Client: A glutamate on one strand of my target sits among two arginines, a serine and an isoleucine from my 78-residue minibinder. The target is large ribosomal RNA subunit accumulation protein YceD, from Gammaproteobacteria incertae sedis.

Target: MFGRLPVFVDLKRYADQGVMLEGELELSKMSRLLESLTSDEGSIKVAINFGIDEQRIRYMRIEATAELMLRCQRCMQPVEQQVVLNSALGLISSEAQAERLTGEYEPFLIPDEQAAIAEIIEDELILALPIVPRHADQLACAPVDYSSDDAEQEKVVEQEEKVNPFAALSDLKKH

Starting binder: PPNLTPEELEGLRREYLAALEAMRDQLPPISFRRALADHEIVFEEARKEDDRDVIERKLDSFVKRVEFHLARWEARRQ

A model of the two together, with the target as the first chain:
Amino acid sequence: MFGRLPVFVDLKRYADQGVMLEGELELSKMSRLLESLTSDEGSIKVAINFGIDEQRIRYMRIEATAELMLRCQRCMQPVEQQVVLNSALGLISSEAQAERLTGEYEPFLIPDEQAAIAEIIEDELILALPIVPRHADQLACAPVDYSSDDAEQEKVVEQEEKVNPFAALSDLKKH
Amino acid sequence: PPNLTPEELEGLRREYLAALEAMRDQLPPISFRRALADHEIVFEEARKEDDRDVIERKLDSFVKRVEFHLARWEARRQ
């Protein structure tokens, strides 16, 4: 159905040539994205358009769709959601060029060598995940309280969940 | 665990926002705007919840996404 995507690409050359790519990527090979998923089955349909816009910004526009198994943040059970990615990367050669990007471009510094396409798409998909995945209908979620002792006293989990968000956020300022 | 009061949740909202604002110069402007939008969504969803553990999981997701923005931009500047 979809063609094969190249593994490595010269981003500047592809933008200068206005290359258009279509293909599929396997979810099972996206190890960082999988940390947010409840299943590694399936693939991602991808279309990428490289070019130069009217303001002479080199770009990489990524369109992708995938049916992802996420974890509902209300009931903690799997939920399947379609994730649709539409992102635009402004391809830059130096950090100074990032200041010239306006509008909708996320700056992406072109590496000296070739770029791994799958890694770029994986990053964009991670950011495209709904930040609070959940079943569309609250009634579709199962109430989790079925017993006195199991859900809560496997407190081992809640021990880890007592992460102190206030302290962690204070530490963010020190980076 | 006892539920968060609306006042406690609003306090957290302000603290998380202040921490995000303090890192404005560490992020590309579009990444910062995306993090601001996520902050708004997370706290809008958190107001609909009474259970502290559910709320804390939402806040953890926000923190992880902000950390992802920071790490991604830092690595690419190297």

Consultant: That is target Glu106, and the site extends over the nonpolar Leu127, Ile131 and Val132. All structures and binding changes here are computed predictions, not measurements. Each candidate mutates the best binder so far, the incumbent, and is compared with it.

Client: K58M would impair recognition of the target. True?

Consultant: Not true; predicted recognition improves greatly, making this the incumbent. Both side chains rest against target Val132 from helix 3, but uncharged methionine plausibly suits that nonpolar neighbor better. Binder Val54 also gains contact with target Arg74, and binder Arg57 hydrogen-bonds to the target backbone at Gln73 and Arg74.

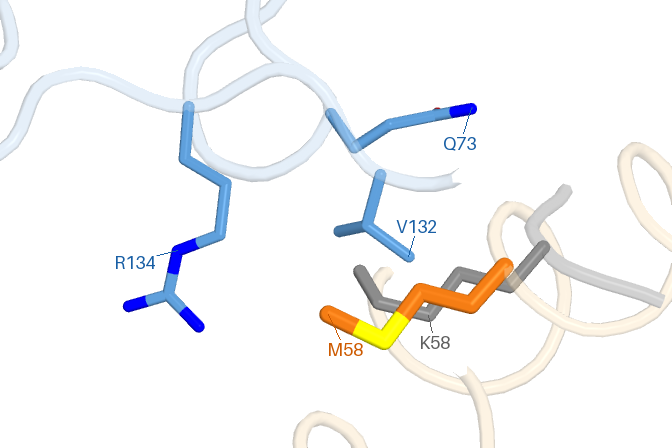
K58M, with the old side chain gray, the new one orange, and target Gln73, Val132 and Arg134 blue. The close-ups each come from a single predicted structure, whose polar contacts are dashed; the text follows the consensus of the predictions, so the two can differ.

Client: Should I prioritize I30L?

Consultant: No particular reason; modelled binding is about unchanged. On helix 2, leucine keeps target Tyr105 and Glu106 but loses Glu104, while the backbone of binder Ser31 gains a hydrogen bond to Glu106.

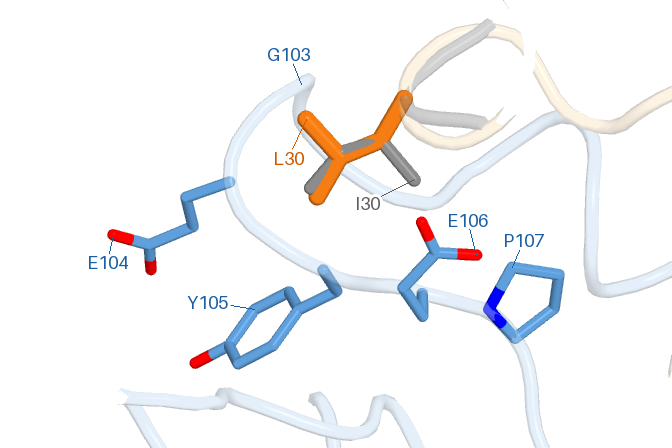
I30L beside target Glu104, Tyr105 and Glu106.

Client: Would you keep F68V or drop it?

Consultant: Drop it; predicted binding suffers. The helix 3 phenylalanine covers target Asp123, Ile126 and Leu127. Valine misses Asp123, and hydrogen bonds disappear elsewhere, suggesting that the larger ring helps seat the helix.

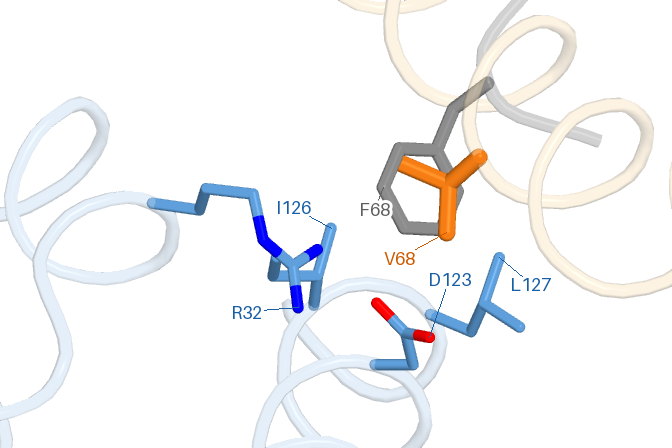
F68V with target Asp123, Ile126 and Leu127.

Client: Does the E56D candidate retain less affinity than the incumbent?

Consultant: No, it is expected to retain about the same. Neither acidic side chain makes a lasting target contact.

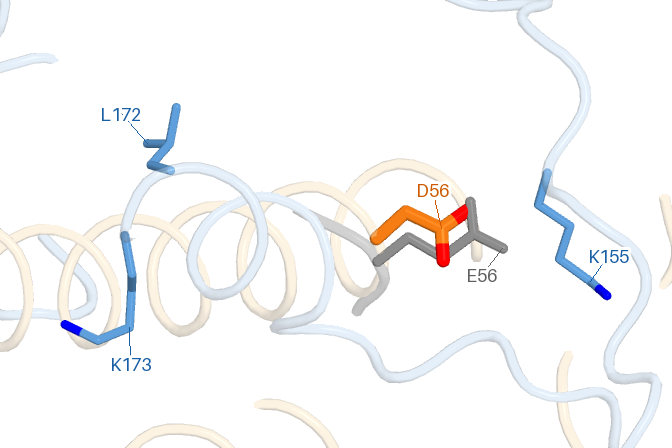
E56D with target Lys155, Leu172 and Lys173.

Client: Is E15A predicted to bind more strongly?

Consultant: No, it appears comparable. The helix 1 glutamate has no stable target partner, and alanine only grazes target Leu169.

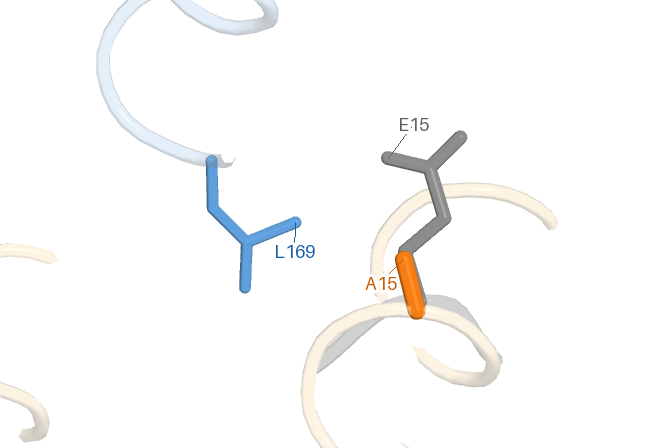
E15A near target Leu169.

Client: Y16F would impair recognition. True?

Consultant: Not true; computed recognition stays steady. Without its hydroxyl, this helix 1 ring keeps target Leu169 and adds Phe166, to no evident benefit.

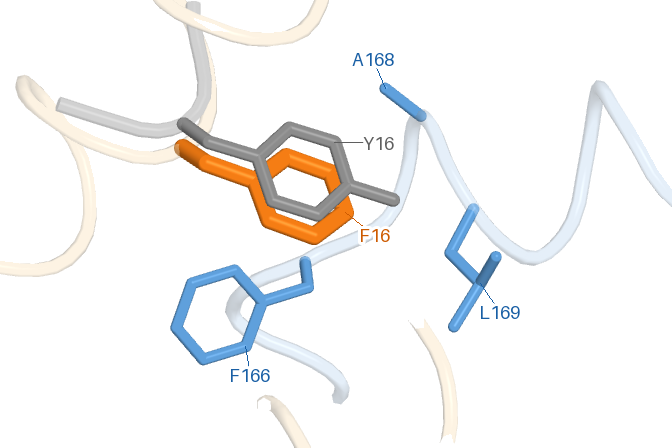
Y16F with target Phe166, Ala168 and Leu169.

Client: Should I prioritize a candidate combining D60E, R65F and R72A?

Consultant: No, deprioritize it; predicted binding falls sharply. Phenylalanine at 65 still meets target Leu127 and Ile131 but cannot replace arginine's hydrogen bonds to the backbone of Ile126 and Leu129. Alanine at 72 gives up salt bridges to target Glu106 and Glu124, while the new Glu60 only brushes target Glu154. The lost arginines are the likely cause, though neither is tested alone.

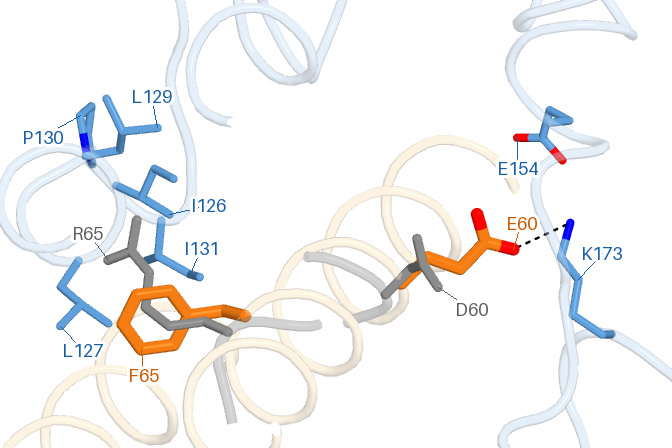
R65F and D60E with target Ile126, Leu127, Leu129, Ile131 and Glu154.

Client: Would you keep or drop R52L?

Consultant: Either way; modelled binding hardly moves, so the incumbent stays. The binder shifts position, but arginine has no steady contact to lose, and leucine merely skims target Leu172.

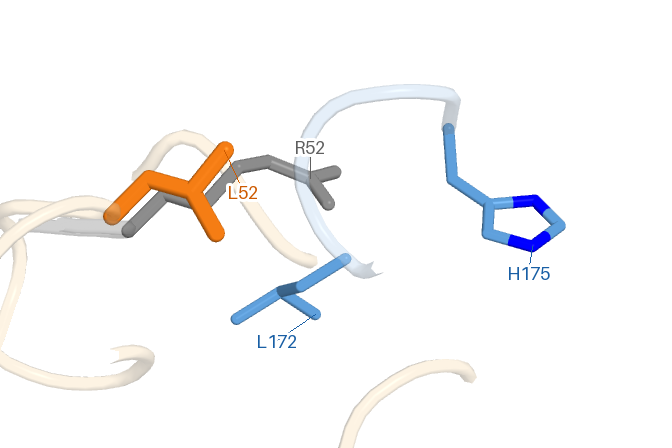
R52L near target Leu172 and His175.

Client: Does combining I30Y, V54R and D60A leave less affinity than the incumbent has?

Consultant: Yes, far less is predicted. Valine at 54 lies against target Arg74; arginine there bonds to that residue's backbone but brings two positive charges together. Binder Arg57 and Ser61 lose hydrogen bonds nearby, tyrosine at 30 loses target Glu104, and position 60 stays out of contact. Repulsion may contribute, but the mutations cannot be separated.

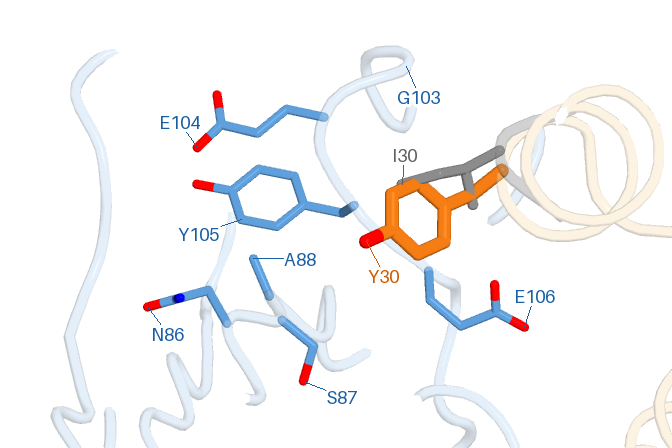
I30Y with target Glu104, Tyr105 and Glu106.

Client: Is a candidate with Y16L, R57H and W73M predicted to bind more strongly?

Consultant: No, it looks comparable, though it sits differently. Leucine at 16 keeps target Leu169, histidine at 57 loses the backbone bonds to target Gln73 and Arg74, and methionine at 73 lets go of target Pro107. The contacts don't explain why this costs so little.

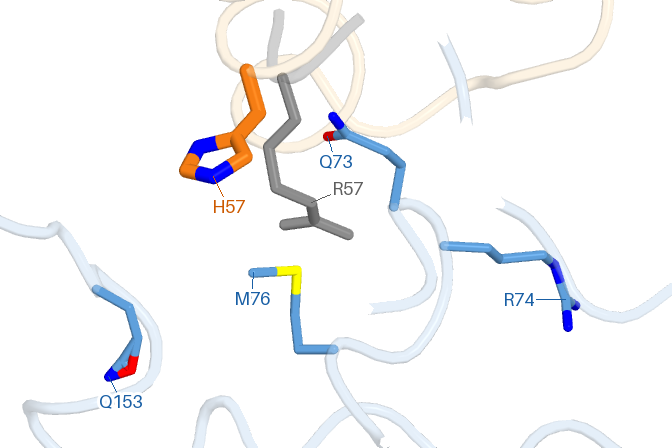
R57H with target Gln73, Arg74 and Met76.

Client: Y16Q would impair recognition. Is that true?

Consultant: It isn't; predicted recognition holds. Glutamine, though polar, keeps tyrosine's contact with target Leu169 and adds Phe166.

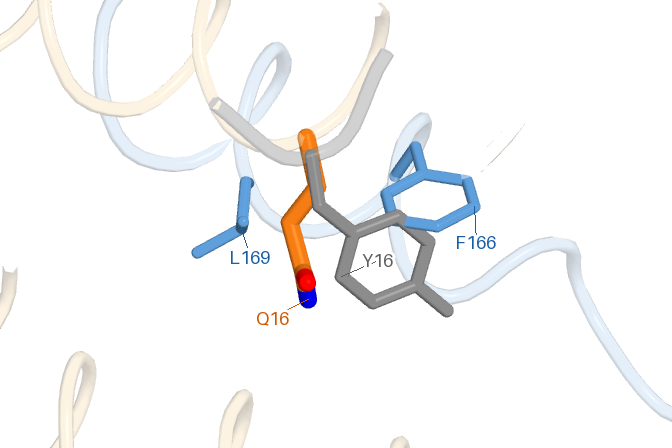
Y16Q beside target Phe166 and Leu169.

Client: Does Y16A deserve priority?

Consultant: Not particularly; computed binding is much the same. Alanine trades target Leu169 for Phe166. With aromatic, polar and small residues all tolerated, this position seems to contribute little.

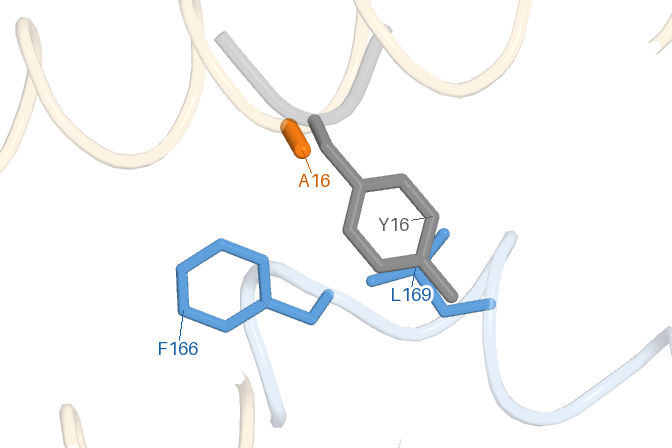
Y16A beside target Phe166 and Leu169.

Client: And M58F, keep or drop?

Consultant: Either way; expected binding is similar, so methionine stays. The ring keeps target Val132 and adds Gln73, while binder Ser61 and Arg65 lose hydrogen bonds to target Gln73 and Ile126, respectively. Both nonpolar residues apparently suit this spot.

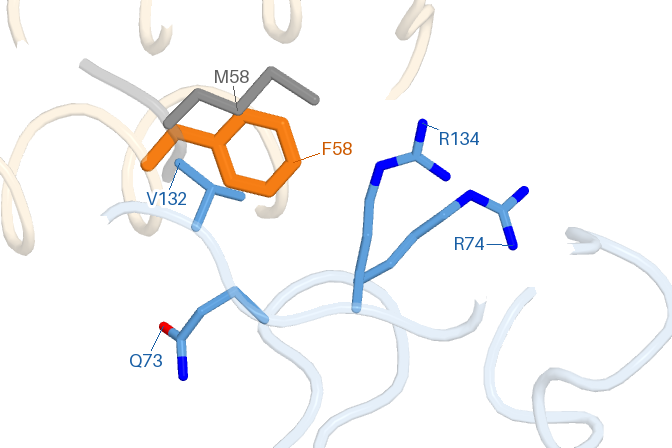
M58F with target Gln73 and Val132.

Client: Does a candidate with I30L, R52P and H69Y retain less affinity than the incumbent?

Consultant: No, it is predicted to hold more, and becomes the incumbent. Leucine at 30 covers target Glu104 through Glu106 as isoleucine does, position 52 stays out of contact, and tyrosine replaces histidine against target Leu127. Binder Trp73 and Arg76 newly reach target Ala98 and Leu89, respectively. I30L alone is neutral, so a larger ring at 69 or a stiffer backbone at 52 may help, but neither is isolated.

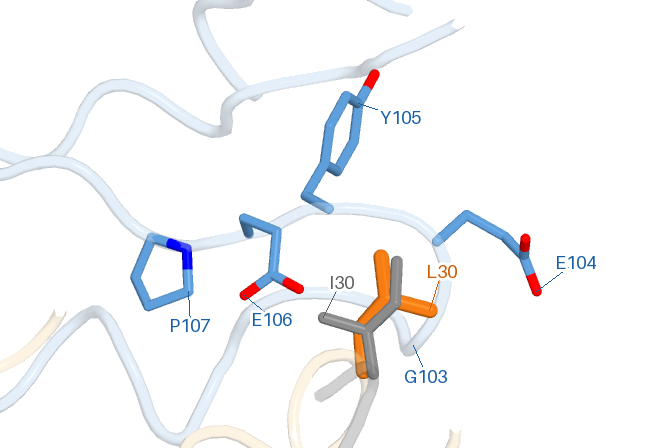
I30L with target Gly103 through Pro107.

Client: Is adding V54L, S61I and E67V predicted to strengthen binding?

Consultant: No, it appears far weaker. Leucine at 54 keeps target Arg74 and adds Gln73. Isoleucine at 61 swaps a hydrogen bond to target Gln73 for packing against it and Ile131. Position 67 goes from grazing target Ala168 to lying on Leu169. The binder shifts, and its Glu49 loses a salt bridge to target Arg74. Added bulk may unseat it, though no single mutation can be blamed.

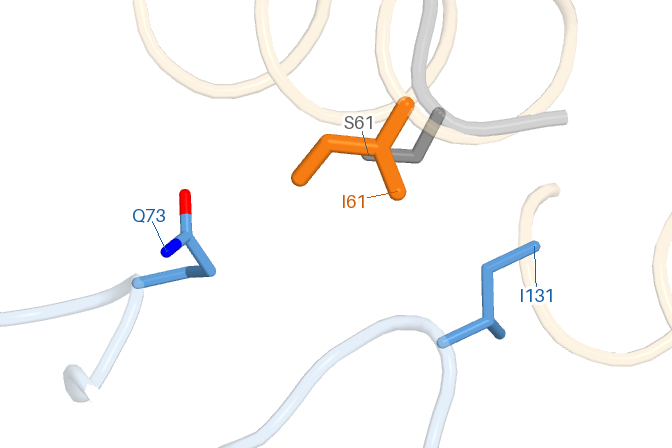
S61I with target Gln73 and Ile131.

Client: E49R, E56S and Y69F together would impair recognition. True?

Consultant: True, and severely so in the prediction. Binder Glu49, in a loop, forms salt bridges with target Arg74 and Arg134; arginine forfeits both and puts like charge beside Arg74. Position 56 stays out of contact, and phenylalanine at 69 keeps target Leu127. Charge reversal is the likeliest explanation, although it is not tested alone.

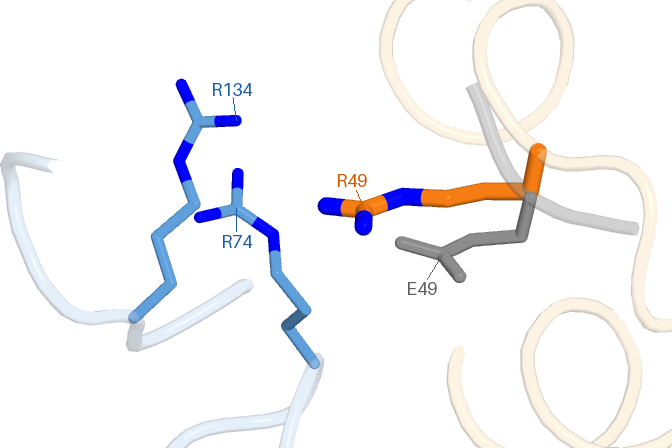
E49R with target Arg74 and Arg134.

Client: Which design comes out best overall?

Consultant: The one carrying I30L, R52P, K58M and H69Y. It is predicted to bind far better than the start, with a confidently modelled interface.

Final binder: PPNLTPEELEGLRREYLAALEAMRDQLPPLSFRRALADHEIVFEEARKEDDPDVIERMLDSFVKRVEFYLARWEARRQ

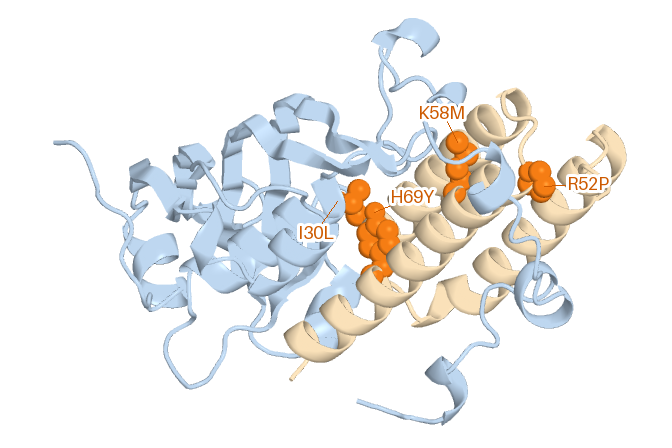
The final complex, with the target pale blue, the binder pale orange, and side chains that differ from the start as orange spheres.

Client: So what does this target want from a binder?

Consultant: The clearest predictions favor methionine or phenylalanine at binder position 58, against target Val132, and a large ring at 68, over target Asp123, Ile126 and Leu127. Isoleucine or leucine serves at 30, and the best design has tyrosine at 69.

Less certainly, since the evidence comes from combined mutations, they favor arginine at 65 for the target backbone, arginine at 72 for target Glu106 and Glu124, and glutamate at 49 for target Arg74 and Arg134. Binder positions 15, 16 and 56 look tolerant. The predictions argue against shrinking 68, removing those binder arginines together, adding bulk at 54 and 61, or placing positive charge near target Arg74.